Client: A lone arginine on a strand stands out in this site, which is otherwise made of helices and loops. The target is a polyhydroxyalkanoic acid system family protein from Candidatus Accumulibacter.

Target sequence: MSEIIIRRRHDKSLAEARTAAEHMAGELQEEFGLDYAWDGNRMRFKRPGVTGELTLDEKEVSLSIRLGLLLFAVKPAIERAAHRYFDENFPV

My starting minibinder, 79 residues long: KRSKRRKILLEILDYAADADALFADDDASDEDIEELFDLLSMLADLLQNPVDDPDQERKARRLIRRLRRILRRRRRRRQ

Predicted complex (target, then binder):
Amino acid sequence: MSEIIIRRRHDKSLAEARTAAEHMAGELQEEFGLDYAWDGNRMRFKRPGVTGELTLDEKEVSLSIRLGLLLFAVKPAIERAAHRYFDENFPV
Amino acid sequence: KRSKRRKILLEILDYAADADALFADDDASDEDIEELFDLLSMLADLLQNPVDDPDQERKARRLIRRLRRILRRRRRRRQ
């Protein structure tokens, strides 16, 4: 089992952070087929072989993605895209 | 062309998830698992190349055929 973890501080209001998270989730859905749903301040992602969770609070956003064993082969592509989408929606 | 690359990527992800399920048991062949990983890695690397590579689709289809053969053989052994 492999895991991708990205954590970042943000200056957004919680409402603005949720909007940014939804834009990022749409990008992940289009590129990797990940469906998402909100559960409070957490967003859960899933597709066969991939699960993930994005957590928001007033200061930070964090993303955790877990991959099935053979999905390790595509881990660099997923991780690179996740970092790119984070940079676009939660700039430092 | 980005649509075509995205479709191949999604197909690769589906194949990888199917393979994880088929090869979860203790009796799974280590050689087949290693070959599947190598094929998936080559497919992922192939998708990093420029979209206008004229051989990209042909190369990807060849690798996908090899991958499908391994999965079909595994399904037959489990029946």

How do they fit together?

Consultant: The structures are model-generated, and every effect on binding is predicted from them rather than measured. That arginine, target R47, forms a salt bridge with D14 on the binder's first helix. On the same helix, L9, L10 and L13 surround target F32, and D20 hydrogen-bonds to the target backbone at L69 and L70. The second helix lies across target L70, F72, A73 and V74, reaching R80.

Client: Is it true that L9D, A17M and A19H together would leave binding unaffected?

Consultant: No, predicted binding drops sharply. In the first helix, L9 rests on target F32, A17 meets target P48, and A19 grazes target L70. The variant has no reliable docking arrangement. A carboxylate against an aromatic ring is a plausible problem, but any of these replacements could contribute.

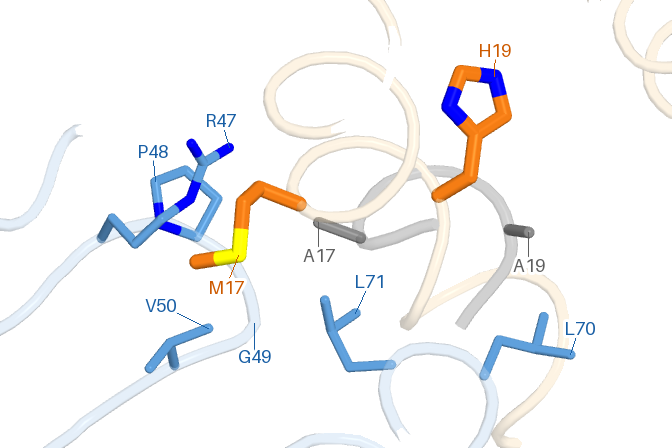
A17M and A19H are laid onto the earlier pose near target R47, P48 and L70, with old side chains gray, new ones orange and target residues blue. In every panel, a dashed line is a polar contact in that particular model; the discussion ignores those that don't recur across predictions.

Client: Is L10I with D18E an upgrade over the starting design?

Consultant: Yes, it's a predicted upgrade, and it becomes the parent sequence. Both sit in the first helix. I10 keeps leucine's contact with target F32 and adds E31, while position 18 has no lasting contact either way. Binder R6 also gains a salt bridge to target E30, and binder D20 settles against target L69. Isoleucine's branching may fit better, though its effect isn't isolated.

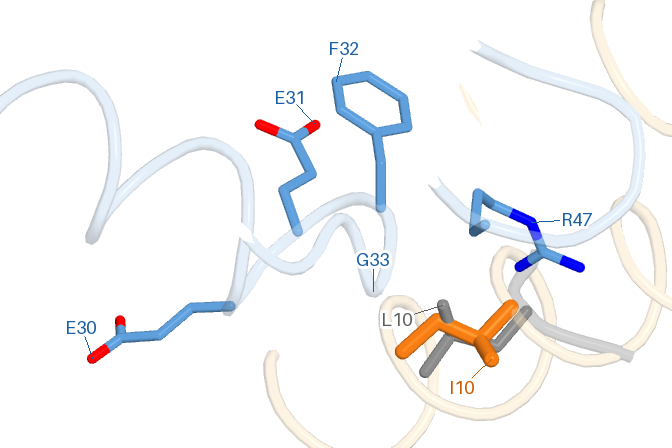
L10I is shown with target E31, F32 and G33.

Client: Is binding preserved, improved or reduced following F37V and Q48Y?

Consultant: Reduced, according to the prediction. On the second helix, F37 spans target L70, F72 and A73, whereas valine reaches only F72. Y48 trades glutamine's hydrogen bond to target R80 for contact with A77, and binder L36 loses target L70. Thinner coverage of that nonpolar patch may be part of the cost.

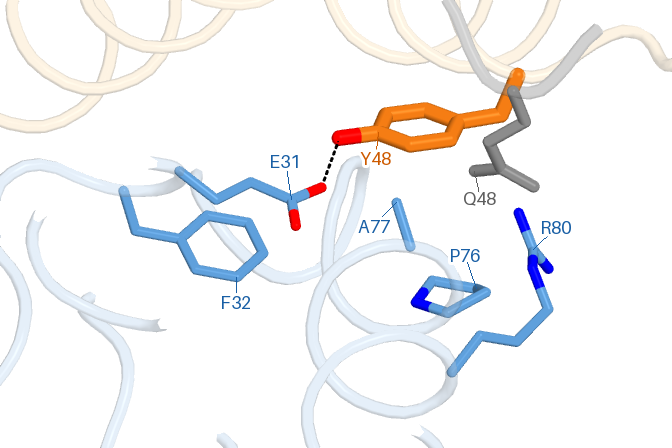
Q48Y is shown with target P76, A77 and R80.

Client: Would D20Q alone be a gain or a loss?

Consultant: A predicted loss. Glutamine keeps the hydrogen bonds to the target backbone at L69 and L70, but gives up aspartate's close packing against G68, L69 and L70. In this setting, the longer, uncharged side chain seems to sit less snugly.

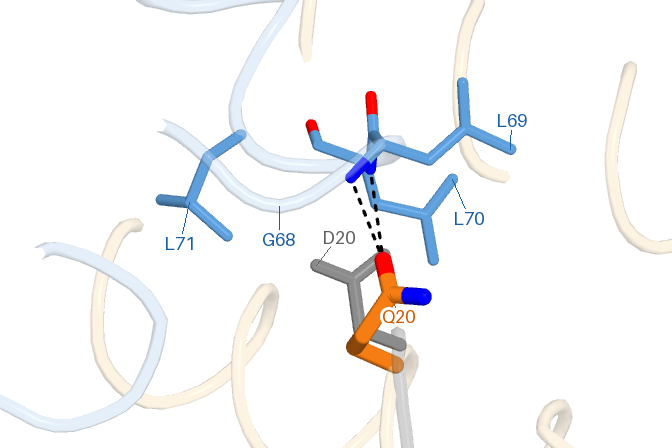
D20Q is shown with target G68, L69, L70 and L71.

Client: Is D14Y a neutral change as far as binding goes?

Consultant: No, it's predicted to be highly detrimental. Tyrosine removes the negative charge paired with target R47, and no convincing complex emerges. Since this is the only replacement, the salt bridge probably matters, although the ring's bulk could also interfere.

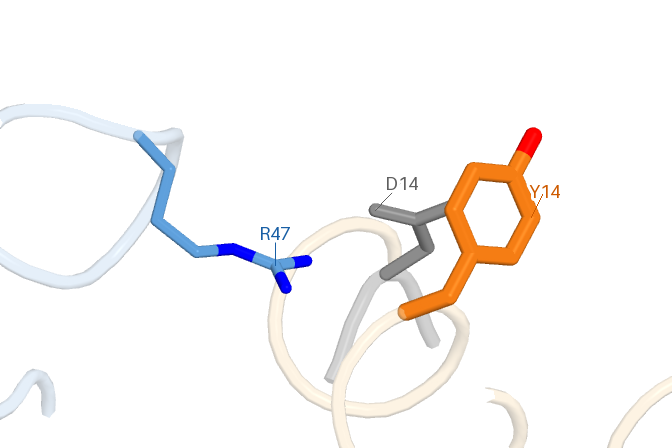
D14Y is shown with target R47.

Client: Can I order D14E with D20S without worrying about losing binding?

Consultant: No, binding is expected to fall steeply, and the binder's placement becomes uncertain. Glutamate keeps the charge facing target R47 but lengthens its reach, while serine may not reproduce aspartate's bonds to the target backbone. Either could be responsible.

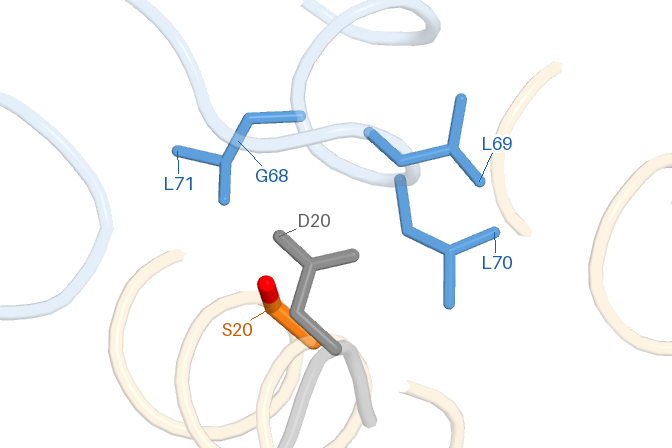
D20S is laid onto the earlier pose beside target G68, L69 and L70.

Client: Would L13A, A17M and L36K leave binding unaffected?

Consultant: No, modelled binding is far weaker, with no dependable fit. In the parent sequence, L13 touches target F32 and R47, A17 touches target P48, and second-helix L36 touches target L70. The variant may open a cavity, crowd a loop and put charge against a nonpolar surface all at once.

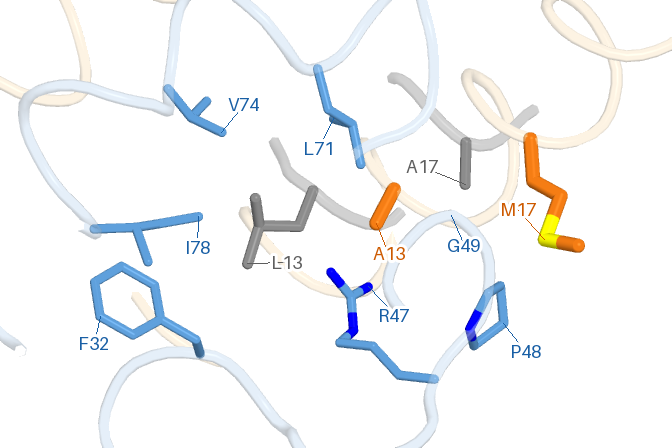
L13A and A17M are shown with target F32, R47 and P48.

Client: Is I12V an upgrade over the parent sequence?

Consultant: Yes, it's a computed upgrade, and it is carried forward. I12, in the first helix, only brushes target V74, and the smaller valine has no consistent target contact. Binder Q48 also loses its hydrogen bond to target R80. These contacts don't explain the improvement.

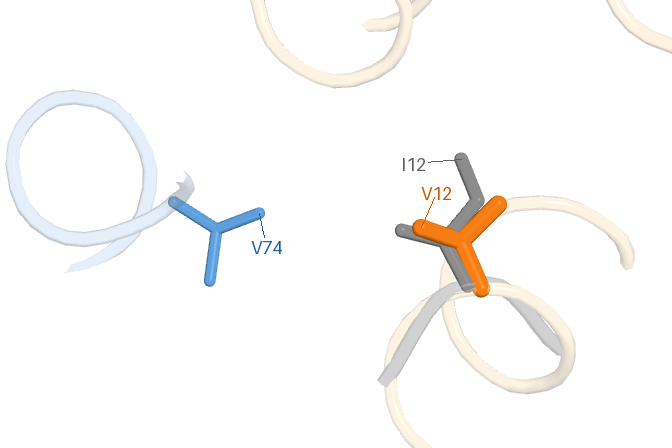
I12V is shown with target V74.

Client: Is binding preserved, improved or reduced following L9E and F37L?

Consultant: Greatly reduced in the prediction. Position 9 leaves target F32 and puts a negative charge beside target E31, which probably repels it. L37 retains target L70 but loses F72 and A73, and binder L36 slips off L70. Both helices may therefore suffer.

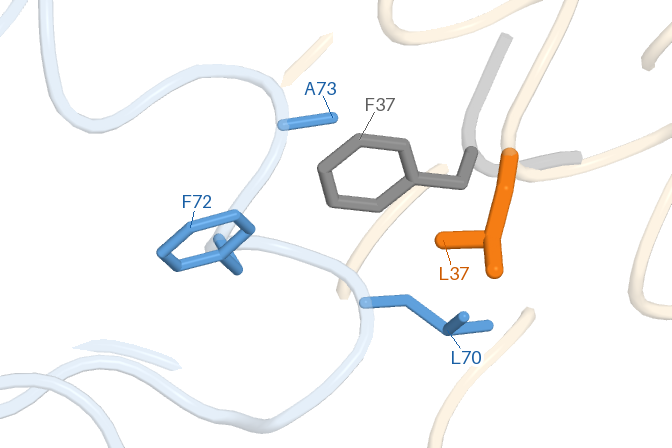
F37L is shown with target L70, F72 and A73.

Client: Would L13V with Q48M be a gain or a loss?

Consultant: A predicted gain, and both join the parent sequence. V13 keeps target F32 while exchanging R47 and V74 for L71 and I78. Q48 by now touches only target A77, whereas methionine's flexible, nonpolar chain lies along P76, A77 and R80. Binder R6 gains a salt bridge to target E31 and contact with Y85. The combined gains apparently outweigh binder A17 easing off target P48 and binder R5 approaching the like-charged target R80.

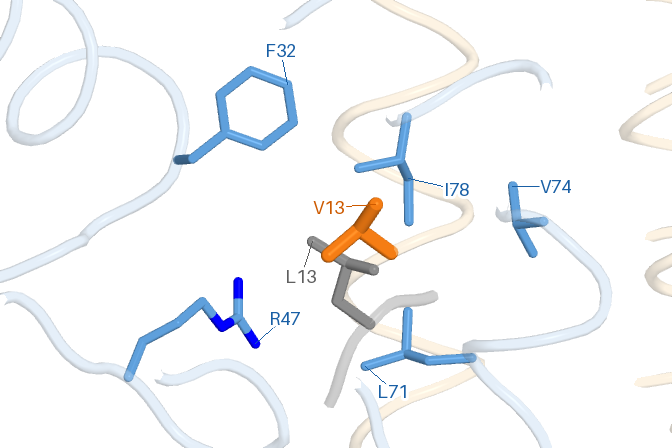
L13V is shown with target F32, R47, L71, V74 and I78.

Client: Is the combination of R6N, A16F and A17S neutral?

Consultant: No, it's computed to be very detrimental, leaving no trustworthy bound structure. In the first helix, R6 pairs with target E31 and E88 and leans on Y85, and asparagine lacks both its charge and its reach. Phenylalanine may crowd target L71, where A16 fits, while A17 only skims target P48 and its neighbours. The individual effects can't be separated.

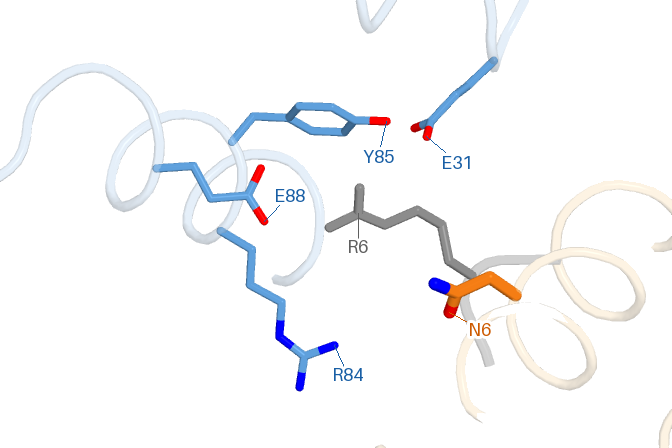
R6N is laid onto the earlier pose near target E31, Y85 and E88.

Client: Can I order L9F with L63H without risking binding?

Consultant: No, expect a large drop. L9 now nestles among target F32, A77 and I78, and phenylalanine loses I78. Binder R6 also loses target Y85 and its salt bridge to E88. Position 63, in the third helix, has no steady target contact before or after. The ring may fit poorly, or histidine may disturb the binder's own fold.

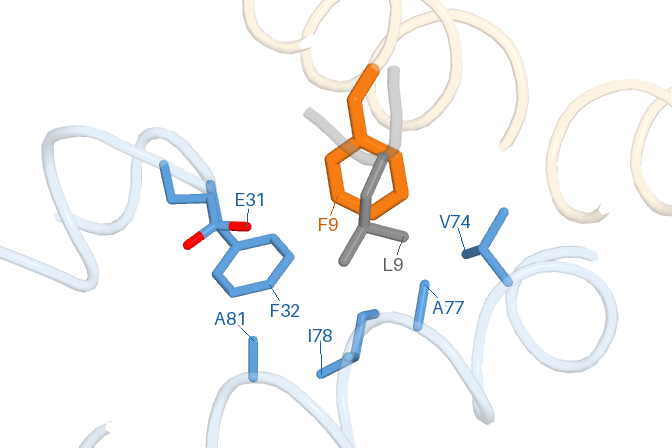
L9F is shown with target F32, A77 and I78.

Client: Is it true that L9M and V13I would leave binding unaffected?

Consultant: No, predicted binding drops. M9 keeps target F32 but loses A77 and I78, and I13 exchanges target I78 for R47. Binder R6 shifts its salt bridge from target E31 to E30 and leaves Y85. Both replacements stay hydrophobic, which suggests that shape matters here too.

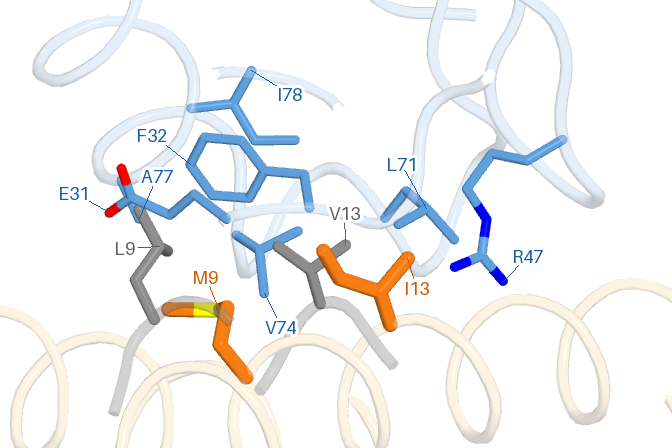
V13I and L9M are shown with target F32, R47, A77 and I78.

Client: Are A17S, D20Q and A44N together an upgrade over the parent sequence?

Consultant: Yes, they're a predicted upgrade, and all are kept. Where alanine made only glancing contact, S17 hydrogen-bonds to target R47 and the backbone of P48. Q20 gives up backbone bonds to target L69 and L71, keeps the one to L70, and lies against P48, G49 and G68. On the second helix, N44 retains alanine's contact with target V74, adding P76 and a hydrogen bond to the A77 backbone. D20Q alone is unfavourable, so its companions may either compensate for it or help it sit differently.

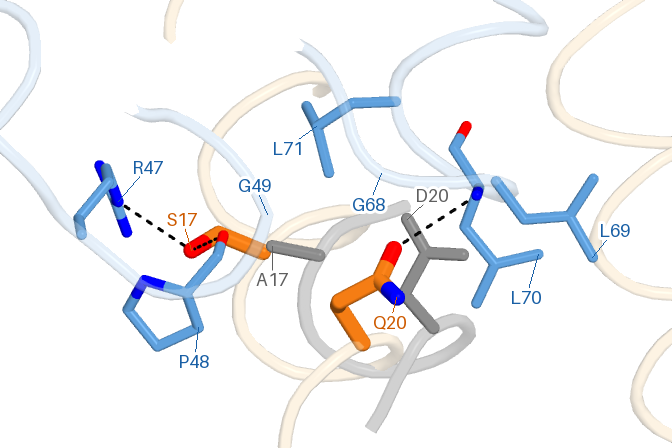
D20Q and A17S are shown with target R47, P48, G49, G68 and L70.

Client: Is binding preserved, improved or reduced following Q20L?

Consultant: Severely reduced, as modelled, and the variant finds no clear docking position. Leucine can't replace glutamine's hydrogen bond to the target L70 backbone, and its branched tip may suit the neighbouring loops poorly.

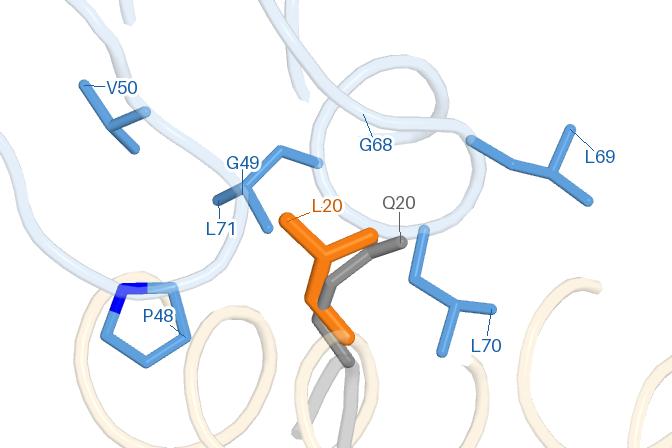
Q20L is laid onto the earlier pose near target P48, G49, G68 and L70.

Client: Would R2Q with I10N be a gain or a loss?

Consultant: A large predicted loss. R2, in the binder's opening loop, forms a salt bridge with target E31, while glutamine makes no lasting contact. N10 still touches target F32 but swaps packing against E31 for a bond to its backbone, and binder L9 loses target I78. The new bond seems insufficient to repay the lost charge pairing and nonpolar contact.

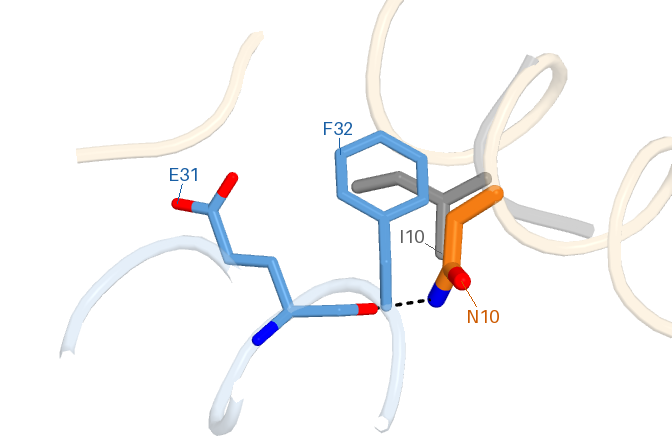
I10N is shown with target E31 and F32.

Client: Is I33L with N44H a neutral change?

Consultant: No, it's predicted to be strongly detrimental. Local contacts don't explain it well: second-helix position 33 still grazes target L70, and H44 keeps asparagine's contacts while adding packing against target A77. Farther away, binder R6 loses target E88, and binder L9 loses target F32 and I78, so the whole binder may have shifted.

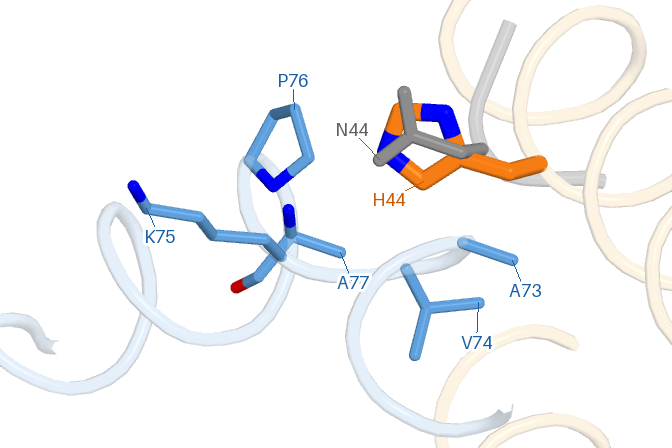
N44H is shown with target V74, P76 and A77.

Client: Which design comes out best overall?

Consultant: The one carrying L10I, I12V, L13V, A17S, D18E, D20Q, A44N and Q48M. It is predicted to bind far better than the start, with a confidently modelled interface.

Its sequence: KRSKRRKILIEVVDYASEAQALFADDDASDEDIEELFDLLSMLNDLLMNPVDDPDQERKARRLIRRLRRILRRRRRRRQ

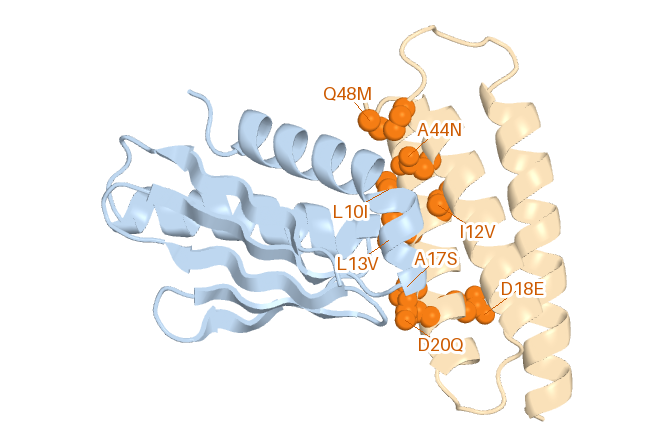
The whole final complex shows the target in pale blue and the binder in pale orange, with side chains that differ from the start as orange spheres.

Client: So what does this target want from a binder?

Consultant: The predictions favor a closely fitted nonpolar centre. Binder L9, I10 and V13 supply branched side chains around target F32, with L9 and V13 also reaching I78, and the binder's small A16 meets target L71. On the second helix, L36, L40 and aromatic F37 cover the patch around target L70 and F72, while M48 extends along target P76 to R80.

Around that centre, they favor matched polar groups: arginines at binder positions 2 and 6 for the target's glutamates, aspartate at 14 for target R47, and the hydrogen-bonding set of S17, Q20 and N44, taken together, for exposed target backbone.

They argue most directly against tyrosine at binder position 14 and leucine at 20. From combined replacements, and so less certainly, they also discourage acidic or aromatic residues at 9, smaller side chains at 37, added bulk at 16, methionine at 17, and removing the arginines at 2 and 6.